Engineer: A tyrosine on one of the target's strands offers both a ring to lie against and a hydroxyl for hydrogen bonding. The target is an EndoU nuclease from Flavobacteriales, possibly just one domain, and the binder is an 88-residue helical minibinder.

Target: MFPKNWKLDRIQEEIAYVYENTVAKGIGQLEKKPTDLFNKFIGESSNGFDILVEVDDVGNIMNAYPYLR

Starting design: MSKIERLKKIADRVAEEDPDAGLILMATLYGIMNSFDEEQIIEQLRNIIIEFKEDKELVDVLNELLKDEGMSALEIAREIKEVLEKDQ

Predicted structure:
Amino acid sequence: MFPKNWKLDRIQEEIAYVYENTVAKGIGQLEKKPTDLFNKFIGESSNGFDILVEVDDVGNIMNAYPYLR
Amino acid sequence: MSKIERLKKIADRVAEEDPDAGLILMATLYGIMNSFDEEQIIEQLRNIIIEFKEDKELVDVLNELLKDEGMSALEIAREIKEVLEKDQ
Repeated sequence: MFPKNWKLDRIQEEIAYVYENTVAKGIGQLEKKPTDLFNKFIGESSNGFDILVEVDDVGNIMNAYPYLR
Repeated sequence: MSKIERLKKIADRVAEEDPDAGLILMATLYGIMNSFDEEQIIEQLRNIIIEFKEDKELVDVLNELLKDEGMSALEIAREIKEVLEKDQ
């Protein structure tokens, strides 16, 4: 908690957690729009907020960020 | 100090006061720093303002960034990336 750099690593851990529970299982995919460059999946992080993960057709993470309503 | 360095200090304060809120804020900044879509960058900055509307210091720096005609959205995202990655 006190080291300044741990938060980026923590975010990457939460993204990996969501990936393993969505992309890896084929769960939580949003309907792909014609204008979308990437496939979008939404899952709950271990901290209780939703994360949207953008992946290419092979499953590589292209971006990820909170999905807030 | 630059507006992005101010933003980072404010984010650290938010995380100290409320680790759950800080994680959401930092995750949003992570998405911004990795984006090449200016509309997505602007939308995510505005989402922070909405979600954290009670945090005047945070809202003020974000409004200053959004009104800064000398910085494009892509430049904002790249400076965020530089600041966050230097903190590694």

How do they meet?

Analyst: That tyrosine, Tyr65, meets Gln40 on binder helix 3, while helix 2 lies across the target's Lys7, Ile11, Phe49 and Pro66. All structures and binding changes here are computed predictions, not measurements. Each trial modifies the parent, the best design so far.

Engineer: What do Glu16→Gln and Met33→Leu do together?

Analyst: Predicted binding is much weaker. Position 16 has no steady contact either way, and Leu33 gives up methionine's faint touch on target Leu8. Binder Tyr30 also leaves target Gln12, but neither replacement can be blamed individually.

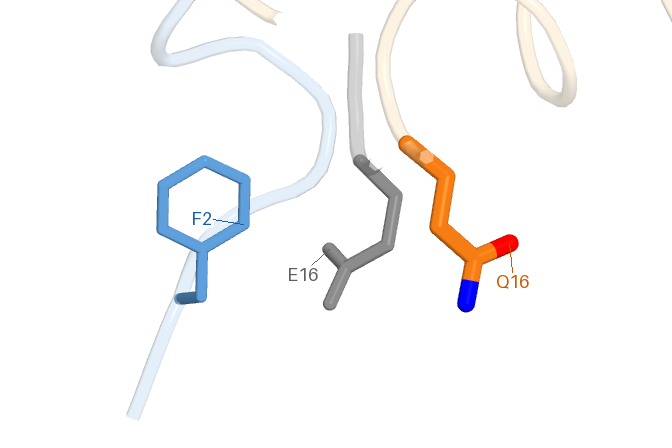
Glu16→Gln with target Phe2, showing the old side chain in gray, the new in orange and the target in blue. Here and below, any dashes link polar atoms that lie close in one sampled model; only those that persist from model to model count as bonds in the text.

Engineer: And Asn34→Asp with Glu51→Leu?

Analyst: The pair is far inferior by the score. Leu51 still meets target Leu68, and Asp34 loses a marginal contact with target Asn63. The binder shifts, pulling its Ile24 and Thr28 off target Leu68 and Pro66 respectively, which may explain the cost.

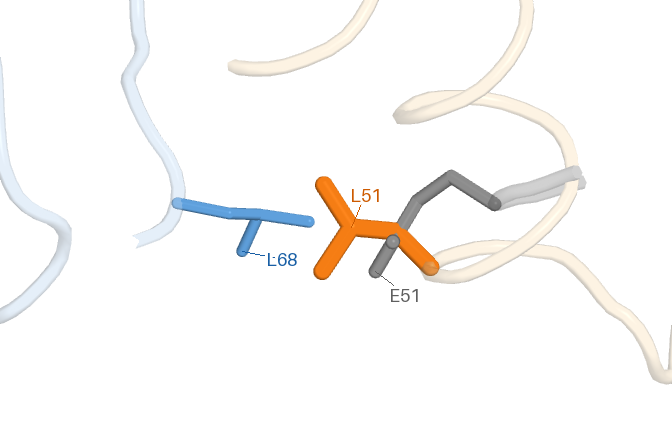
Glu51→Leu with target Leu68.

Engineer: What about Asp12→Asn, on helix 1?

Analyst: It is predicted to diminish binding. Aspartate grazes target Lys4, whereas asparagine grazes Trp6. Losing a negative charge near lysine could matter, though such faint contacts are thin evidence.

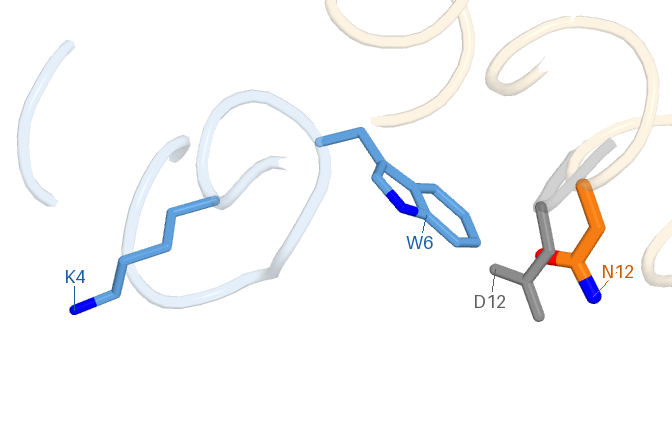
Asp12→Asn with target Lys4 and Trp6.

Engineer: How do Gln40→Glu and Ile48→Ala fare, on helix 3?

Analyst: They are predicted to boost binding, and this design becomes the parent. Glu40 keeps the packing and hydrogen bond with target Tyr65, and trades a bond to Glu54 for one to Asn63, despite Glu54's like charge nearby. Binder Gln44 also reaches Tyr65. Position 48 makes no steady contact, but the credit cannot be divided.

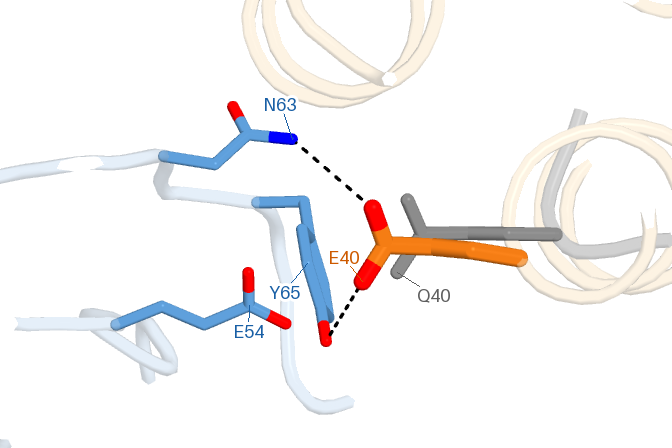
Gln40→Glu with target Glu54, Asn63 and Tyr65.

Engineer: What comes of Ala15→Glu with Asn34→Gln?

Analyst: This is expected to be a weaker binder. Glu15 gains contact with target Trp6 and a salt bridge to Lys7, while position 34 stays peripheral. However, binder Asp20 and Leu23 lose target Asn47, and binder Met26 loses Ile11, perhaps outweighing the new bridge.

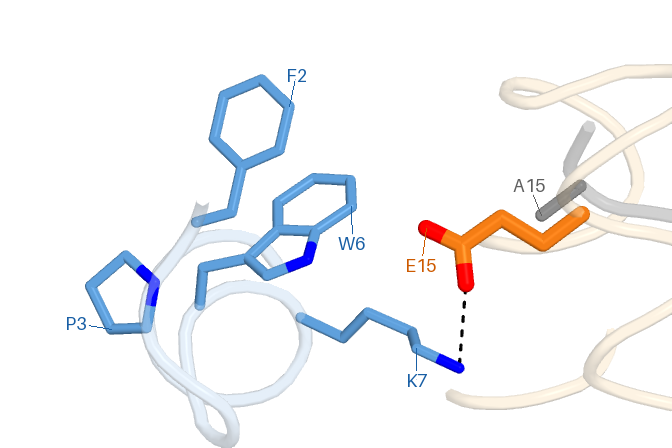
Ala15→Glu with target Phe2, Pro3, Trp6 and Lys7.

Engineer: And Met26→Phe, on helix 2?

Analyst: It is superior by the score and is carried forward. Methionine touches target Lys7 and Ile11; phenylalanine keeps only Lys7, while binder Leu84 gains target Leu8. The contacts at position 26 alone don't explain the improvement.

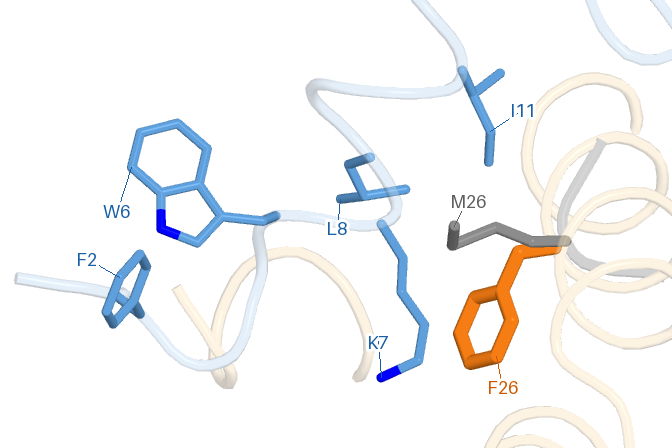
Met26→Phe with target Phe2, Trp6, Lys7, Leu8 and Ile11.

Engineer: What does Thr28→Phe do?

Analyst: It is predicted to be advantageous, and joins the parent. Threonine reaches only target Pro66, whereas phenylalanine spans Pro66 and Leu68. A broad ring probably covers this nonpolar patch better than a short, partly polar side chain.

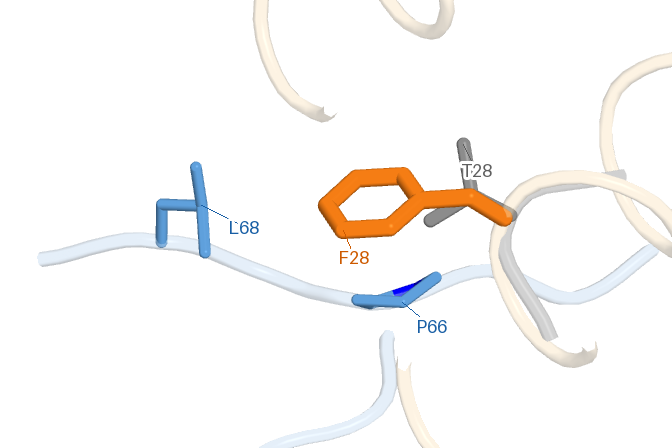
Thr28→Phe with target Pro66 and Leu68.

Engineer: How about Ile24→Val with Glu40→Tyr?

Analyst: The combination is predicted to be severely damaging. Val24 retains target Phe49. Tyr40 rests against target Tyr65 without glutamate's hydrogen bonds, and binder Gln44 and Asn47 lose target Tyr65 and Leu68 respectively. Bulk at 40 may unseat helix 3, although the shorter valine could also contribute.

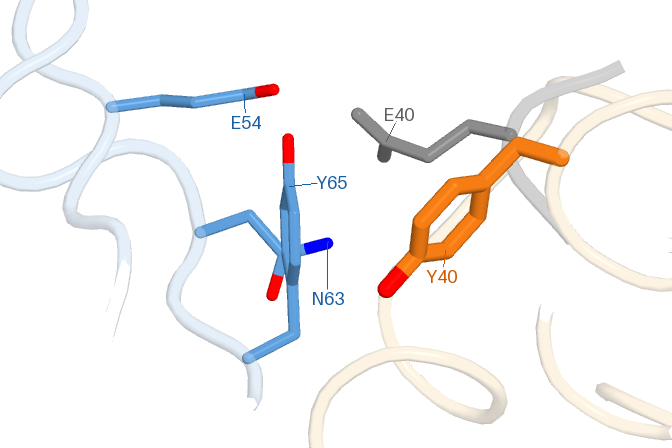
Glu40→Tyr with target Glu54, Asn63 and Tyr65.

Engineer: And Glu40→Leu alone?

Analyst: It is predicted to be tolerated, without gain, so Glu40 stays. Leucine keeps the contact with target Tyr65 but loses the hydrogen bonds to it and Asn63. Those bonds appear dispensable, perhaps because the repulsion from target Glu54 disappears with them.

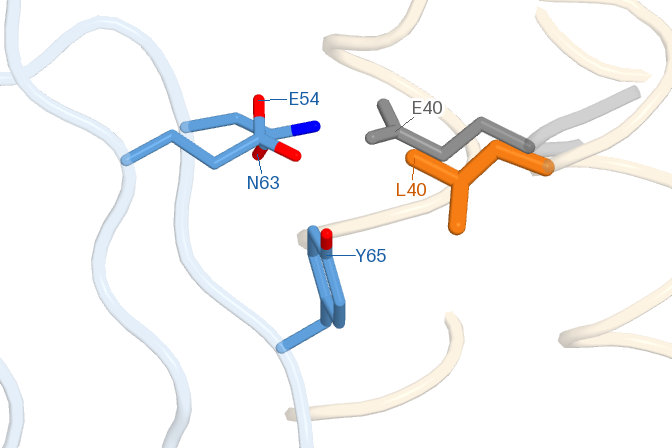
Glu40→Leu with target Glu54, Asn63 and Tyr65.

Engineer: What happens with Phe26→Leu?

Analyst: Predicted binding is about the same. Leucine keeps target Lys7 and adds Ile11, suggesting that a ring is optional here.

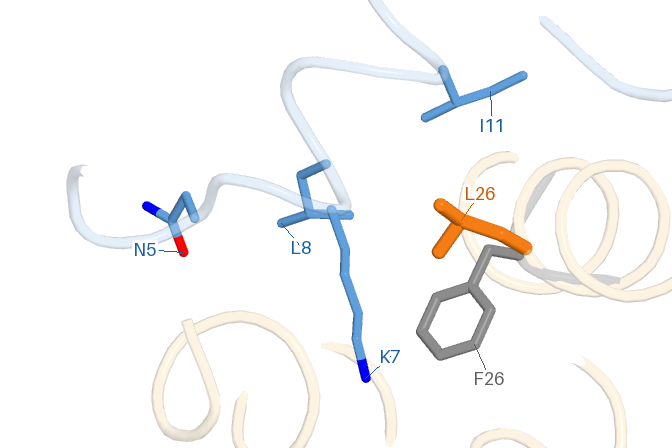
Phe26→Leu with target Asn5, Lys7, Leu8 and Ile11.

Engineer: And Phe28→Tyr?

Analyst: The two are level by the score, so phenylalanine remains. Tyrosine holds target Pro66 but releases Leu68, which binder Ile50 picks up. A ring against the proline may be the shared advantage.

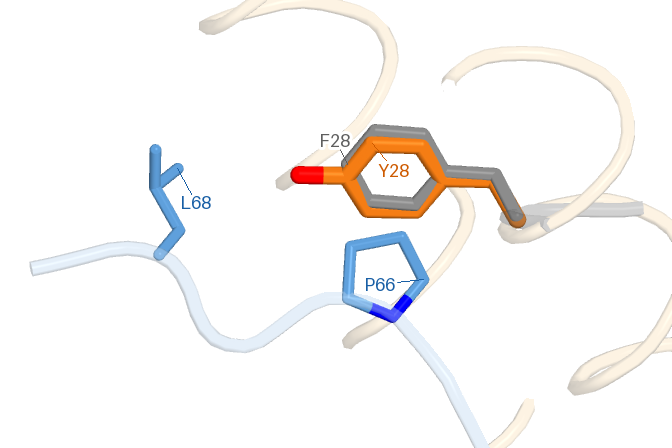
Phe28→Tyr with target Pro66 and Leu68.

Engineer: What about the polar replacement Phe26→Asn?

Analyst: It is predicted to be neutral. Asparagine touches target Ile11 instead of Lys7, and binder Leu84 leaves target Leu8. Neither a hydrophobic side chain at 26 nor that Leu84 contact seems essential.

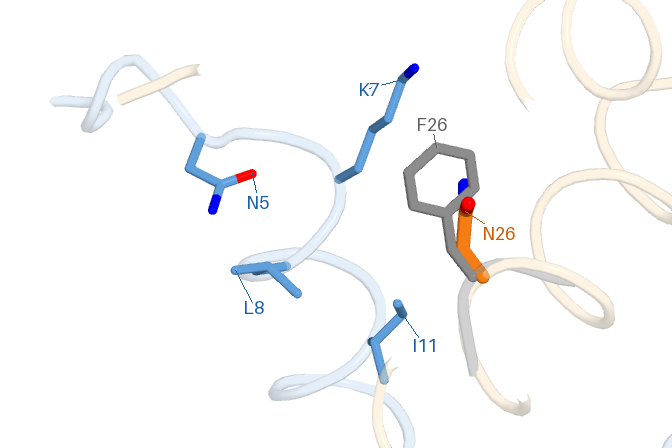
Phe26→Asn with target Asn5, Lys7, Leu8 and Ile11.

Engineer: How does Leu23→Tyr fare?

Analyst: Predicted binding is weaker. Leucine nestles among the target's Arg10, Ile11, Asn47 and Phe49. Tyrosine keeps the first two but swaps the others for Glu14, and binder Ala27 also loses Phe49. The ring seems a poor fit, even with a new salt bridge from binder Asp20 to Arg10.

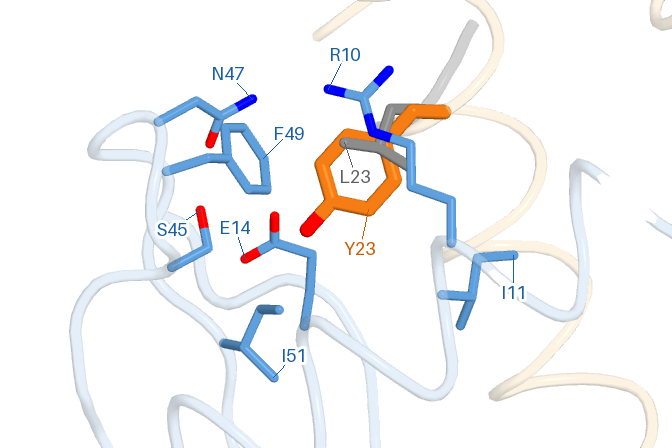
Leu23→Tyr with target Arg10, Ile11, Glu14, Asn47 and Phe49.

Engineer: And Phe26→Ile?

Analyst: Binding is expected to hold steady. Isoleucine adds target Trp6 and Ile11 to Lys7, but touching more residues brings no evident benefit.

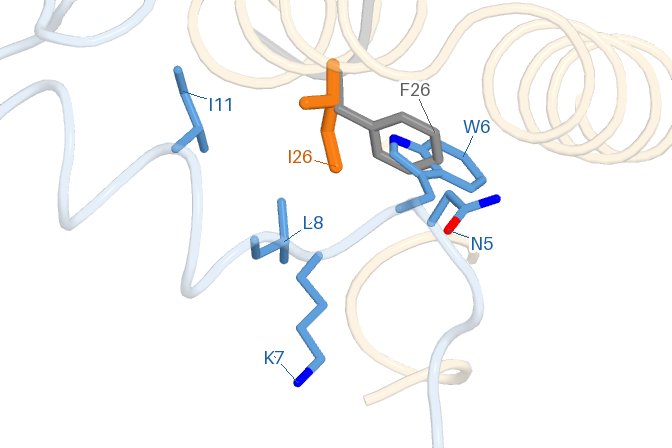
Phe26→Ile with target Trp6, Lys7, Leu8 and Ile11.

Engineer: What does Leu84→Arg do, on helix 5?

Analyst: It is inferior by the score. Leucine rests against target Leu8, while arginine moves to Trp6. Since the Leu8 contact vanishes harmlessly with Phe26→Asn, the trouble may be a positive charge near the target's Lys4 and Lys7.

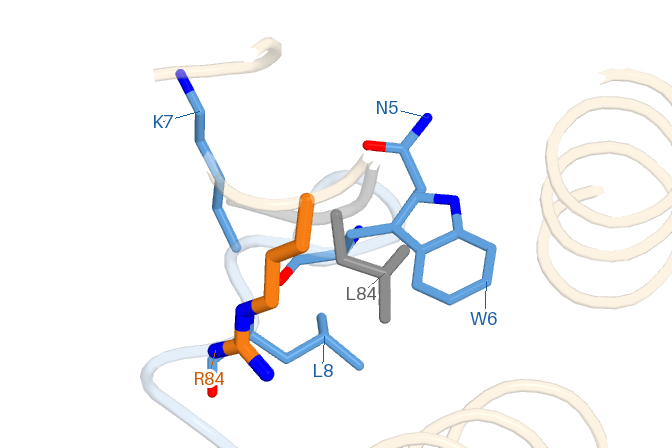
Leu84→Arg with target Asn5, Trp6, Lys7 and Leu8.

Engineer: And Leu23→Ser?

Analyst: It is predicted to diminish binding. Serine loses target Arg10 and only brushes Ile11, Asn47 and Phe49. With both a larger and a smaller side chain faring worse, this pocket appears to suit leucine's size and nonpolar character.

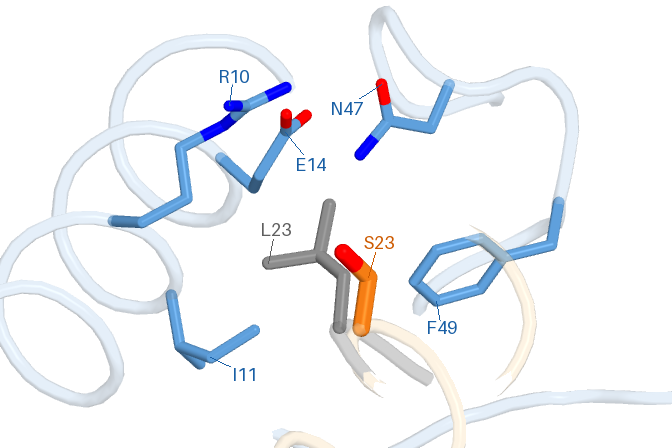
Leu23→Ser with target Arg10, Ile11, Asn47 and Phe49.

Engineer: What about Phe26→Tyr with Asp87→Gly?

Analyst: The pair is predicted to be tolerated, with no advantage. Tyr26 keeps target Lys7 and adds Leu8, while Gly87 drops aspartate's already faint contacts with target Lys4 and Asn5.

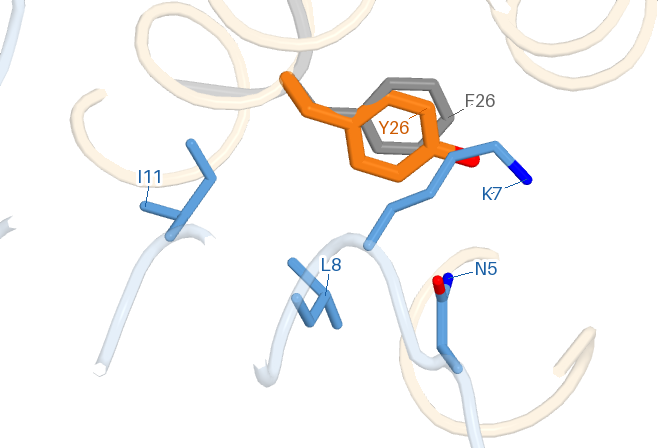
Phe26→Tyr with target Asn5, Lys7, Leu8 and Ile11.

Engineer: How does Ala27→Ser compare?

Analyst: It is comparable by the score. Serine retains target Phe49 and Pro66 but loses Ile11, and is probably small enough to occupy alanine's place.

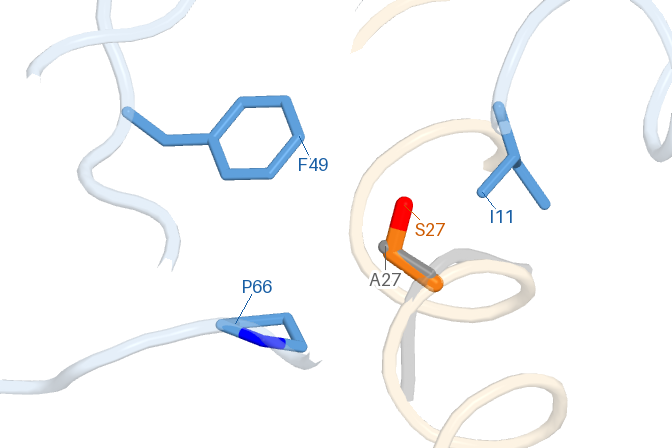
Ala27→Ser with target Ile11, Phe49 and Pro66.

Engineer: And Tyr30→Trp?

Analyst: Predicted binding is essentially unchanged, so the parent stands. Tryptophan keeps the target's Ile11, Gln12 and Ile15 and extends to Asn63 and Ala64. Either ring seems to cover this helical surface adequately.

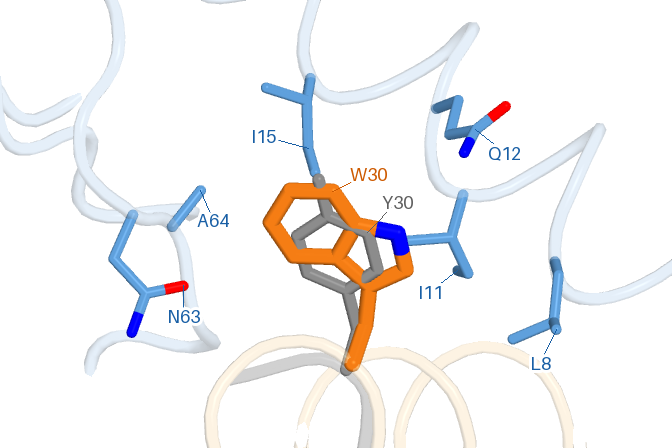
Tyr30→Trp with target Ile11, Gln12, Ile15, Asn63 and Ala64.

Engineer: Which design is best overall?

Analyst: The one carrying Met26→Phe, Thr28→Phe, Gln40→Glu and Ile48→Ala. It is expected to be a much stronger binder than the starting design, and its interface is modelled with confidence.

Final design: MSKIERLKKIADRVAEEDPDAGLILFAFLYGIMNSFDEEEIIEQLRNAIIEFKEDKELVDVLNELLKDEGMSALEIAREIKEVLEKDQ

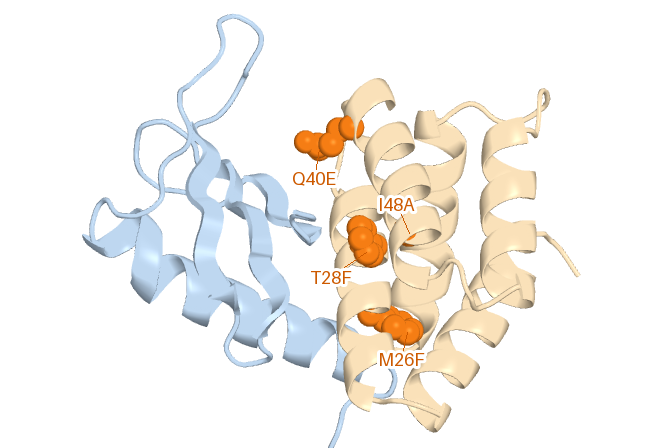
The final complex, with the target pale blue, the binder pale orange and side chains that differ from the start as orange spheres.

Engineer: What does this target want from a binder?

Analyst: The predictions favor a largely nonpolar face on helix 2: leucine at 23 against target Ile11 and Phe49, a small residue at 27, an aromatic ring at 28 over target Pro66, and tyrosine or tryptophan at 30 along target Ile11 and Ile15. Position 26 accepts varied side chains, although methionine does less well. On helix 3, glutamate or leucine at 40 suits target Tyr65.

They disfavor tyrosine or serine at 23, arginine at 84 and asparagine at 12. The damaging pairs, including Val24 with Tyr40, are best avoided too, though their individual effects remain unresolved. Extra contacts alone do not ensure stronger predicted binding, especially when established ones are lost.